The starting design is a helical minibinder of 76 residues, and it has no reliably predicted resting place on its target, the acetyltransferase EpsM from Pseudomonadota. Every structure and binding effect described here is computed, not measured in a lab.

Target sequence: MKEIIIIGGGGFAKEVVWLAQDCNRKVRGVLDDNASTHGTDVQGAIVLGSVDSWVDYSLDCEFIIAIGNPRTRKAVSDKMHLLGKPNFATLIHPSVRYSNTVCIGKGSIICAGSILTADIEMGTHNILNLNVTVGHECNFGDFITVAPMAAVSGNVLLDDLVEIGTGATIRQGLNLQKGSMLGMGGVLTKNIPERTIFAGNPAKKLKEIAE

Starting binder: DELEENLERLLARADDPSVSPRKVQTAAFRFLRIYREAGGTADPSPDEIARLRRIYDEYGARLLSRSQELLAEIVQ

Modelled complex:
Amino acid sequence: MKEIIIIGGGGFAKEVVWLAQDCNRKVRGVLDDNASTHGTDVQGAIVLGSVDSWVDYSLDCEFIIAIGNPRTRKAVSDKMHLLGKPNFATLIHPSVRYSNTVCIGKGSIICAGSILTADIEMGTHNILNLNVTVGHECNFGDFITVAPMAAVSGNVLLDDLVEIGTGATIRQGLNLQKGSMLGMGGVLTKNIPERTIFAGNPAKKLKEIAE
Amino acid sequence: DELEENLERLLARADDPSVSPRKVQTAAFRFLRIYREAGGTADPSPDEIARLRRIYDEYGARLLSRSQELLAEIVQ
Repeated sequence: MKEIIIIGGGGFAKEVVWLAQDCNRKVRGVLDDNASTHGTDVQGAIVLGSVDSWVDYSLDCEFIIAIGNPRTRKAVSDKMHLLGKPNFATLIHPSVRYSNTVCIGKGSIICAGSILTADIEMGTHNILNLNVTVGHECNFGDFITVAPMAAVSGNVLLDDLVEIGTGATIRQGLNLQKGSMLGMGGVLTKNIPERTIFAGNPAKKLKEIAE
Repeated sequence: DELEENLERLLARADDPSVSPRKVQTAAFRFLRIYREAGGTADPSPDEIARLRRIYDEYGARLLSRSQELLAEIVQ
């Protein structure tokens, strides 16, 4: 089984190193563009160099981008693809429960305690943090981040680059369009348009996000 | 192969009036994800392209953004 290179050396990388260990996947190291981190330790994994050096490991390693911010994670993936075709891992903590009707795209990270249910399609580079629940017949695009303790009810569509705050809840049947965001603790009862932030209980439009 | 299998599943679901729009959306998303992972090198037959075009015309606005873009590229 190929070793893992983690892209990004921030705080979430510490959790991803631990997650990979729980998956019995060896972490070769971390890559980060901040030169001051080179040679430092991230939960027992050493920062080996800059992100572009991924090409030096491409035959022997799989990659995982441990960056919470959706747009930043996508930008890093795009940058890596300028240099070649990186082979991304999918990391699903052993405690995660899901049926055989769930499909999860490459580069995705599903953290401990999360429960996915049935008839779910998830794209690439998604992050479901700790103790997230996903109801039946949900569809997730790419580069979505769902923070800890969020509950996504059934028949929900999350488009690309959506971000869901810690402890938020989403009513069944809703559609969150590309780049939208639900604030921490938000209780969503209506669809969210493109690049729009909703927050509160019940969640209401707070502001729009520039492209 | 996996790509051909998922294309047929999508087409079969889209042709079945008893299948909900959400299940067609899910099948489209899955096929297009696999198509993208294969490097966009599927070679659908002219009949398959025509059927995919009808899906794009009927479901396009209801697809996830990335799926919409990829399907448009396939059917032009």

Each variant makes swaps in the current lead, the best design so far, and is compared with it. Residues numbered above 100 are the target's, and the others named here are the binder's.

## Helix 2

What do T26R, F29L and R36F do to the starting design? Predicted affinity falls. Neither design settles into a trustworthy pose, so contacts cannot say why.

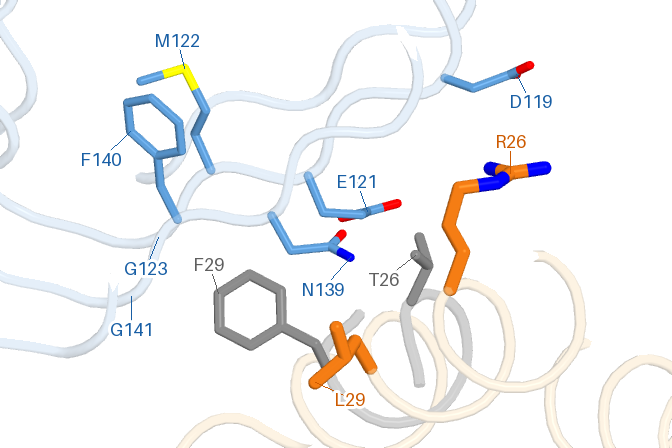
F29L and T26R near target E121 and N139, with old side chains gray, new ones orange and target residues blue. Throughout, dashed lines are the polar contacts of just the one model drawn; the description keeps to bonds found in a majority of the models.

## Moving an arginine

How about F29R and R33Q in helix 2, with L64Y in a loop? This variant ranks lower, and its placement is still uncertain. The starting design remains the current lead.

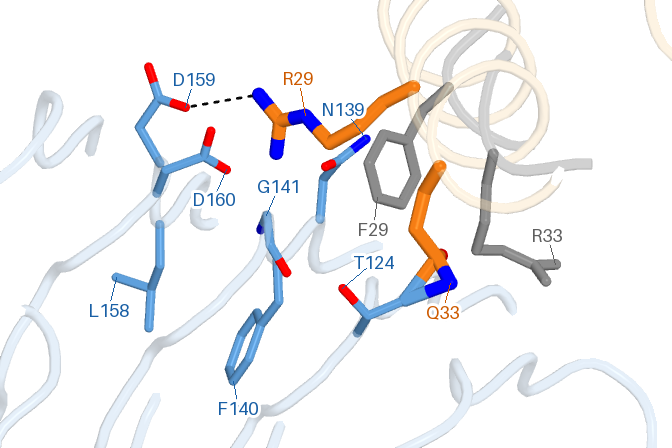
F29R and R33Q with target N139 and D159.

## Two smaller side chains

What if F29L is paired with R66S in helix 4? Predicted affinity rises, and both swaps are kept. A defined pose appears, with L29 against target N139 and S66 hydrogen-bonded to D160. Serine's short hydroxyl suits a nearby carboxylate, though neither swap can take sole credit.

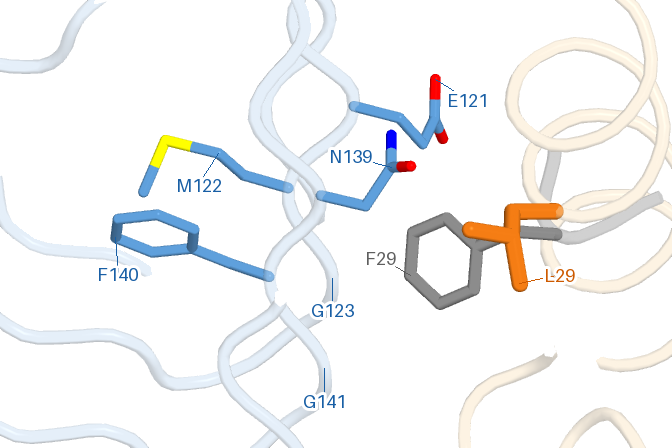
F29L with target E121, N139 and G141.

## Proline in the loop

Does L64P, just before helix 4, make a difference? It ranks higher and joins the current lead. Proline lies against G141, L157 and D159 as leucine did, while binder R22 loses its hydrogen bond to the E137 backbone. The contacts don't explain the gain, but proline's ring may stiffen the loop in a useful shape.

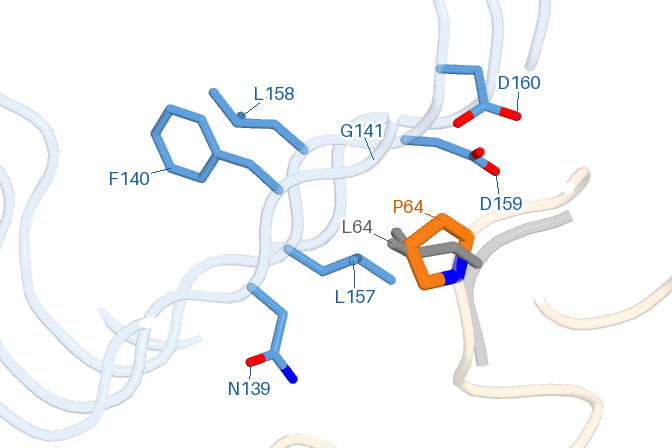
L64P with target G141, L157 and D159.

## Serine to threonine

What comes of S65T together with the loop swaps D43E and P44F? Predicted affinity is higher, so all three carry forward. T65 keeps serine's backbone and side-chain hydrogen bonds to D159 and adds packing against K178. Its extra methyl is a plausible cause, although positions 43 and 44, which make no lasting target contact, could act through the fold.

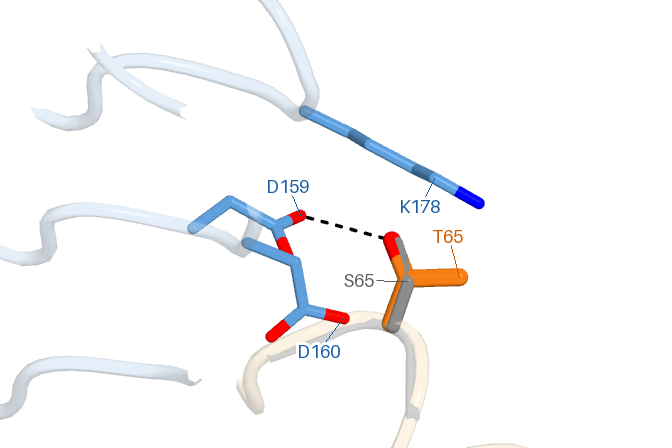
S65T with target D159, D160 and K178.

## Rings for charges

How do R22H, K23H and R30Y fare in helix 2? Predicted affinity falls sharply. Position 22 shifts from N155 to E137, and the salt bridge from K23 to E137 becomes a hydrogen bond. Y30 rests on C103 and E121 as arginine did. Removing positive charges beside these glutamates is the likely cost.

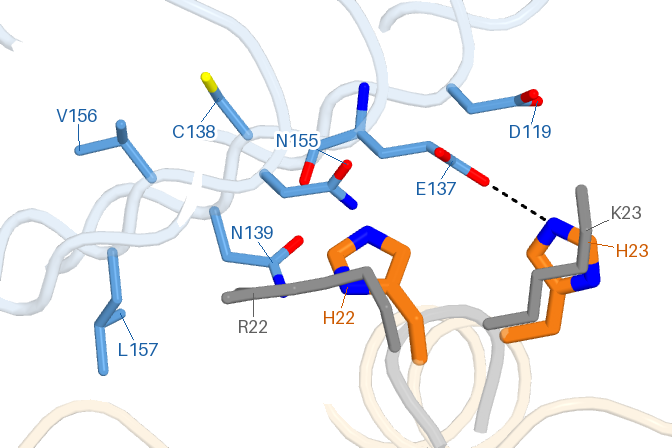
R22H and K23H with target E137 and N155.

## Helices 2 and 3

What about R22K, L29V, A50R and Y59H? The combination ranks lower. K22 preserves the N155 contacts, and positions 50 and 59 stay off the target. The shorter V29 still meets E121 but no longer reaches N139, and binder P64 loses touch with D159, which suggests looser packing.

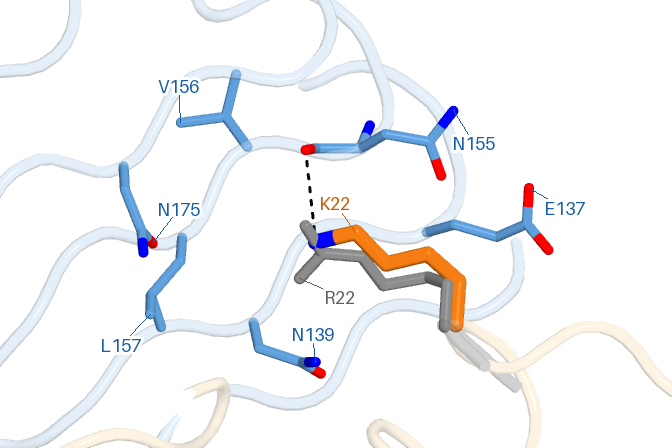
R22K with target E137 and N155.

## Arginines 33 and 36

What happens with R33F and R36E? Predicted affinity is far lower. The arginines formed salt bridges with E121 and D142 respectively, and the variant has no dependable pose. Phenylalanine cannot pair with an acid, and glutamate probably repels one.

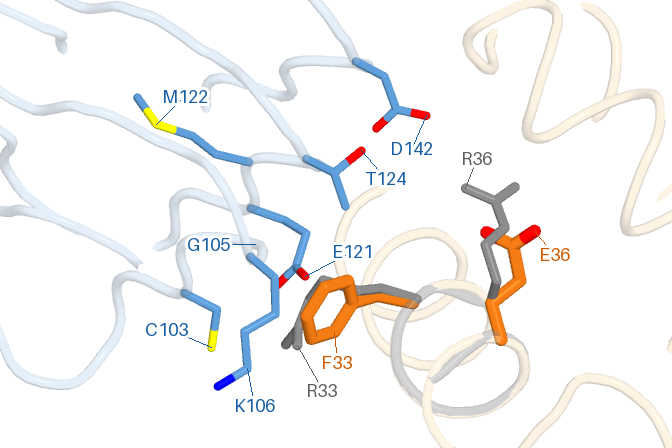
R33F and R36E laid onto the earlier design's pose, with target E121 and D142.

## An acid and an amide

Do A38D and R62Q shift the ranking? It stays about level, and neither is kept. Position 38 has no stable target partner. In the loop, R62 only grazed L157, and Q62 hydrogen-bonds to N175 without evident benefit.

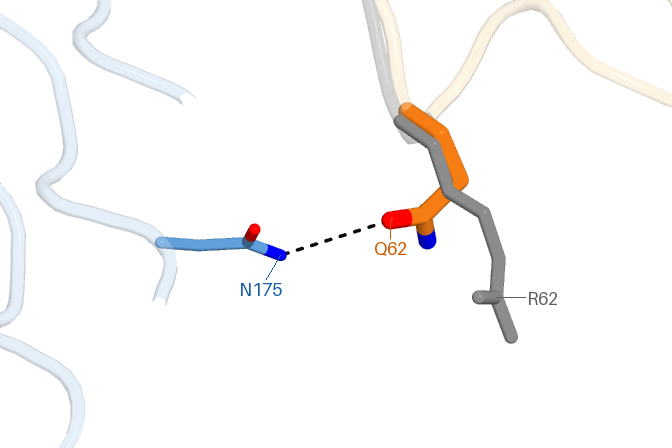
R62Q with target N175.

## Glutamine alone

And R62Q by itself? Predicted affinity is essentially unchanged. Here glutamine just brushes L157, as arginine does, so the N175 bond looks unreliable.

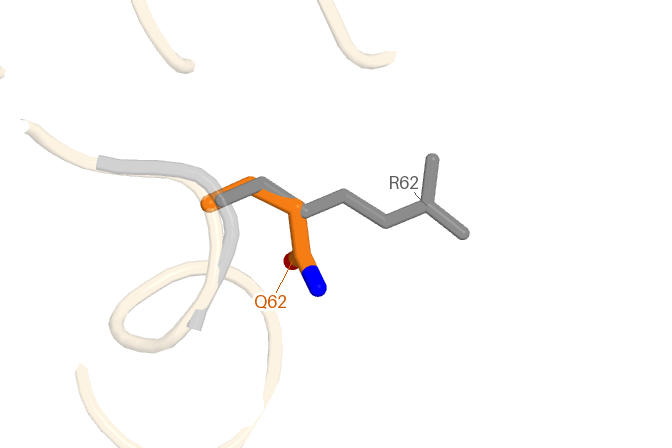
R62Q, with no target residue close enough to draw.

## Positions 29, 30 and 36

Where do L29F, R30N and R36K leave the design? It ranks far lower. F29 keeps E121 but trades N139 for M122 and G123, N30 loses C103, and K36 retains the D142 salt bridge. Binder T26 now touches E121, while R33 loses its salt bridge there. The bulkier ring and shorter amide may together upset the fit around E121.

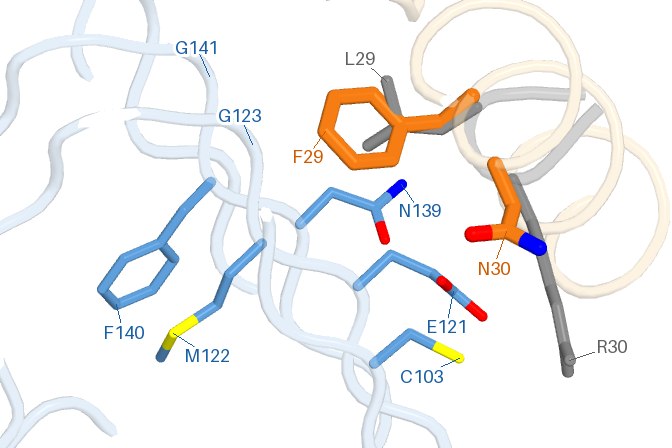
L29F and R30N with target C103, E121 and M122.

## Tyrosine and glutamate

What follows from L29Y, E43S, T65E and L70I? Predicted affinity falls steeply, and the binder sits differently. Y29 leaves E121 and N139 for L157 and D159, hydrogen-bonding to the latter. E65 loses threonine's hold on D159 and K178, perhaps because glutamate and aspartate repel. Positions 43 and 70 remain outside the interface.

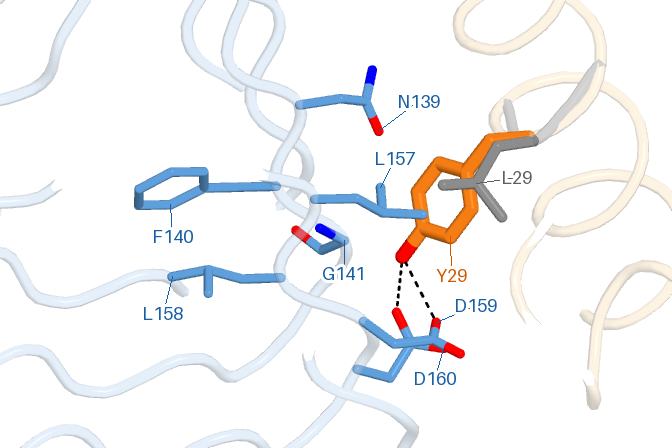
L29Y with target L157 and D159, the old binder laid onto the new pose.

## Lysine and glutamine

Does combining R22K with R62Q matter? Predicted affinity holds about steady, and the current lead stays. K22 gives up the hydrogen bond to the N155 backbone but lies against both E137 and N155, apparently an even trade. Q62 only skims L157.

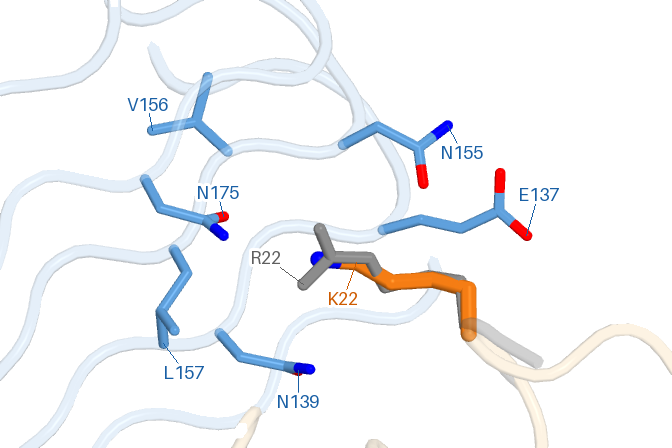
R22K with target E137, N139 and N155.

## Helix 1

What does E4Q do? The ranking hardly moves, and the swap is dropped. Neither side chain engages the target, so this charge seems unimportant.

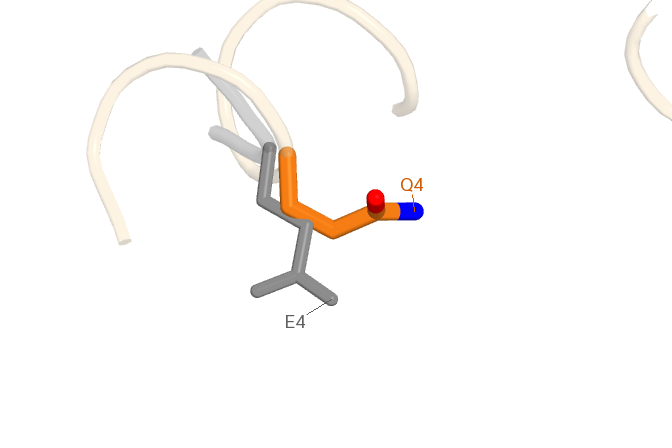
E4Q, with no target residue near enough to show.

## Methionines and more

How does the binder take D1S, R13M, R22K and L63M? It ranks higher, and all four enter the current lead. K22 moves from N155 to E137, packing there and hydrogen-bonding to its backbone. Binder R30 gains a hydrogen bond to the I120 backbone, while P64 slips off D159.

Positions 1 and 13 have no regular target partner, and M63, like leucine, only grazes L157 and D159. Earlier variants containing R22K brought no gain, so the benefit may depend on the combination.

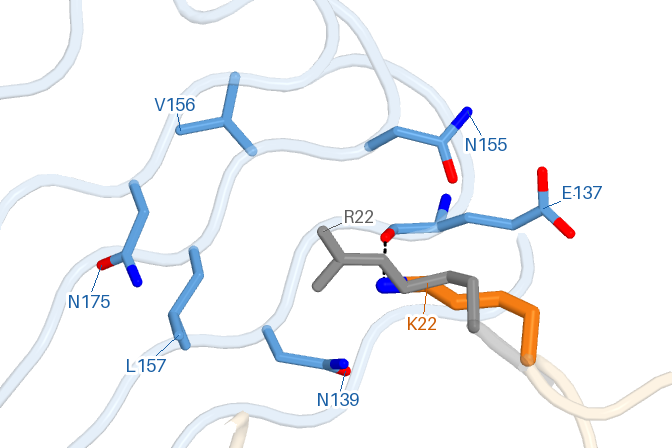
R22K beside target E137 and N155.

## Two alanines and an arginine

What is the effect of A61S, R62Q and A72G? Predicted affinity is much the same, and none is retained. Positions 61 and 72 sit clear of the target, and position 62 stays at the fringe of L157.

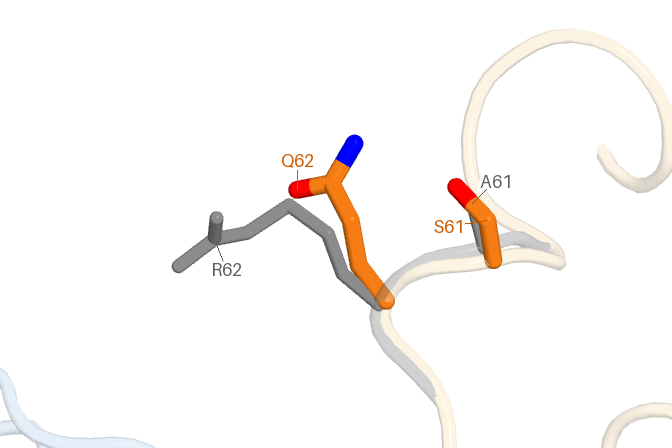
R62Q and A61S, with no target residue in drawing range.

## Leucine, tryptophan, lysine and asparagine

How do K22L, R62W, M63K and S66N compare? Together they rank much lower. L22 still touches E137 but loses the hydrogen bond and the positive charge, a plausible penalty. W62 drifts from L157, and K63 only skims L157 and N175. N66 keeps serine's bonds to D142 and D160 and adds packing on D160, so its contacts reveal no fault.

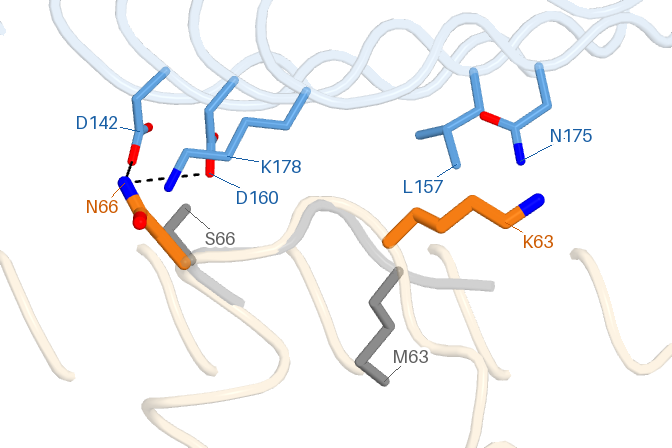
S66N and M63K with target D142, L157 and D160.

## Methionine in the loop

What does P64M do alone? Predicted affinity is much lower. Methionine keeps G141 and exchanges L157 for N139, F140 and D159, while binder S66 loses its hydrogen bond to D142. Wider contact apparently cannot replace the loop shape that proline sets.

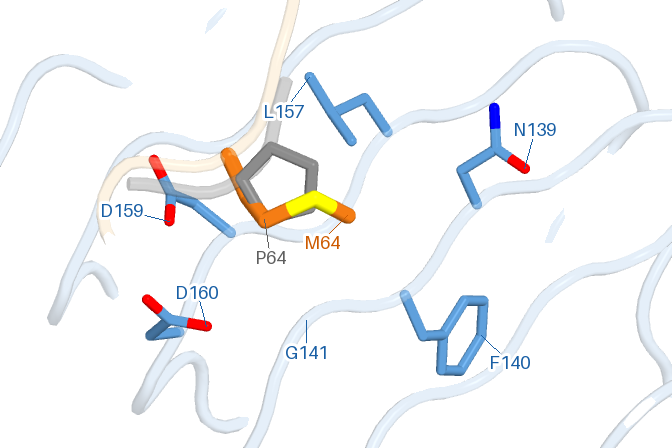
P64M with target N139, G141, L157 and D159.

## What EpsM wants from a binder

The best design carries D1S, R13M, R22K, F29L, D43E, P44F, L63M, L64P, S65T and R66S. It ranks far higher than the start and has a confidently predicted interface.

Final binder: SELEENLERLLAMADDPSVSPKKVQTAALRFLRIYREAGGTAEFSPDEIARLRRIYDEYGARMPTSSQELLAEIVQ

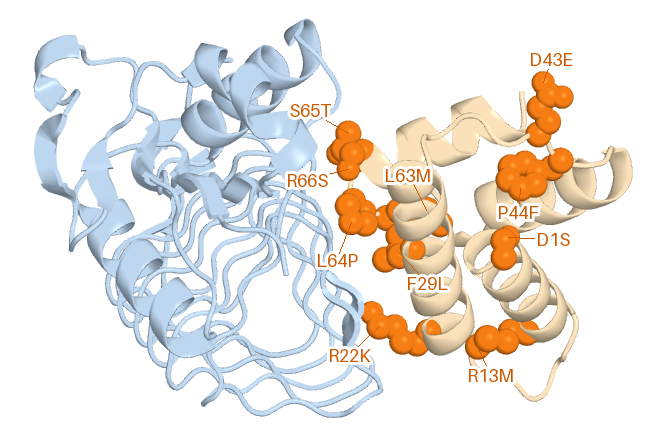
The final complex, with the target pale blue, the binder pale orange and side chains that differ from the start as orange spheres.

The predictions favor a positively charged face on helix 2 against this acidic site. R30 and R33 pair with target E121, R36 pairs with D142, and lysine or arginine suits position 22 near E137. Among them, a medium-sized leucine at 29 spans E121 and N139, while T26 hydrogen-bonds to N139 and E37 to the K106 backbone.

They also favor a compact anchor entering helix 4: proline at 64 against G141 and L157, then small hydroxyl side chains, with T65 bonding to D159 and S66 to D142 and D160.

The changes to avoid are stripping positive charge from helix 2, putting an aromatic ring or valine at 29, placing an acid at 65, and replacing P64 with a flexible side chain. Only the proline preference rests on single swaps, and the others are inferred from combinations.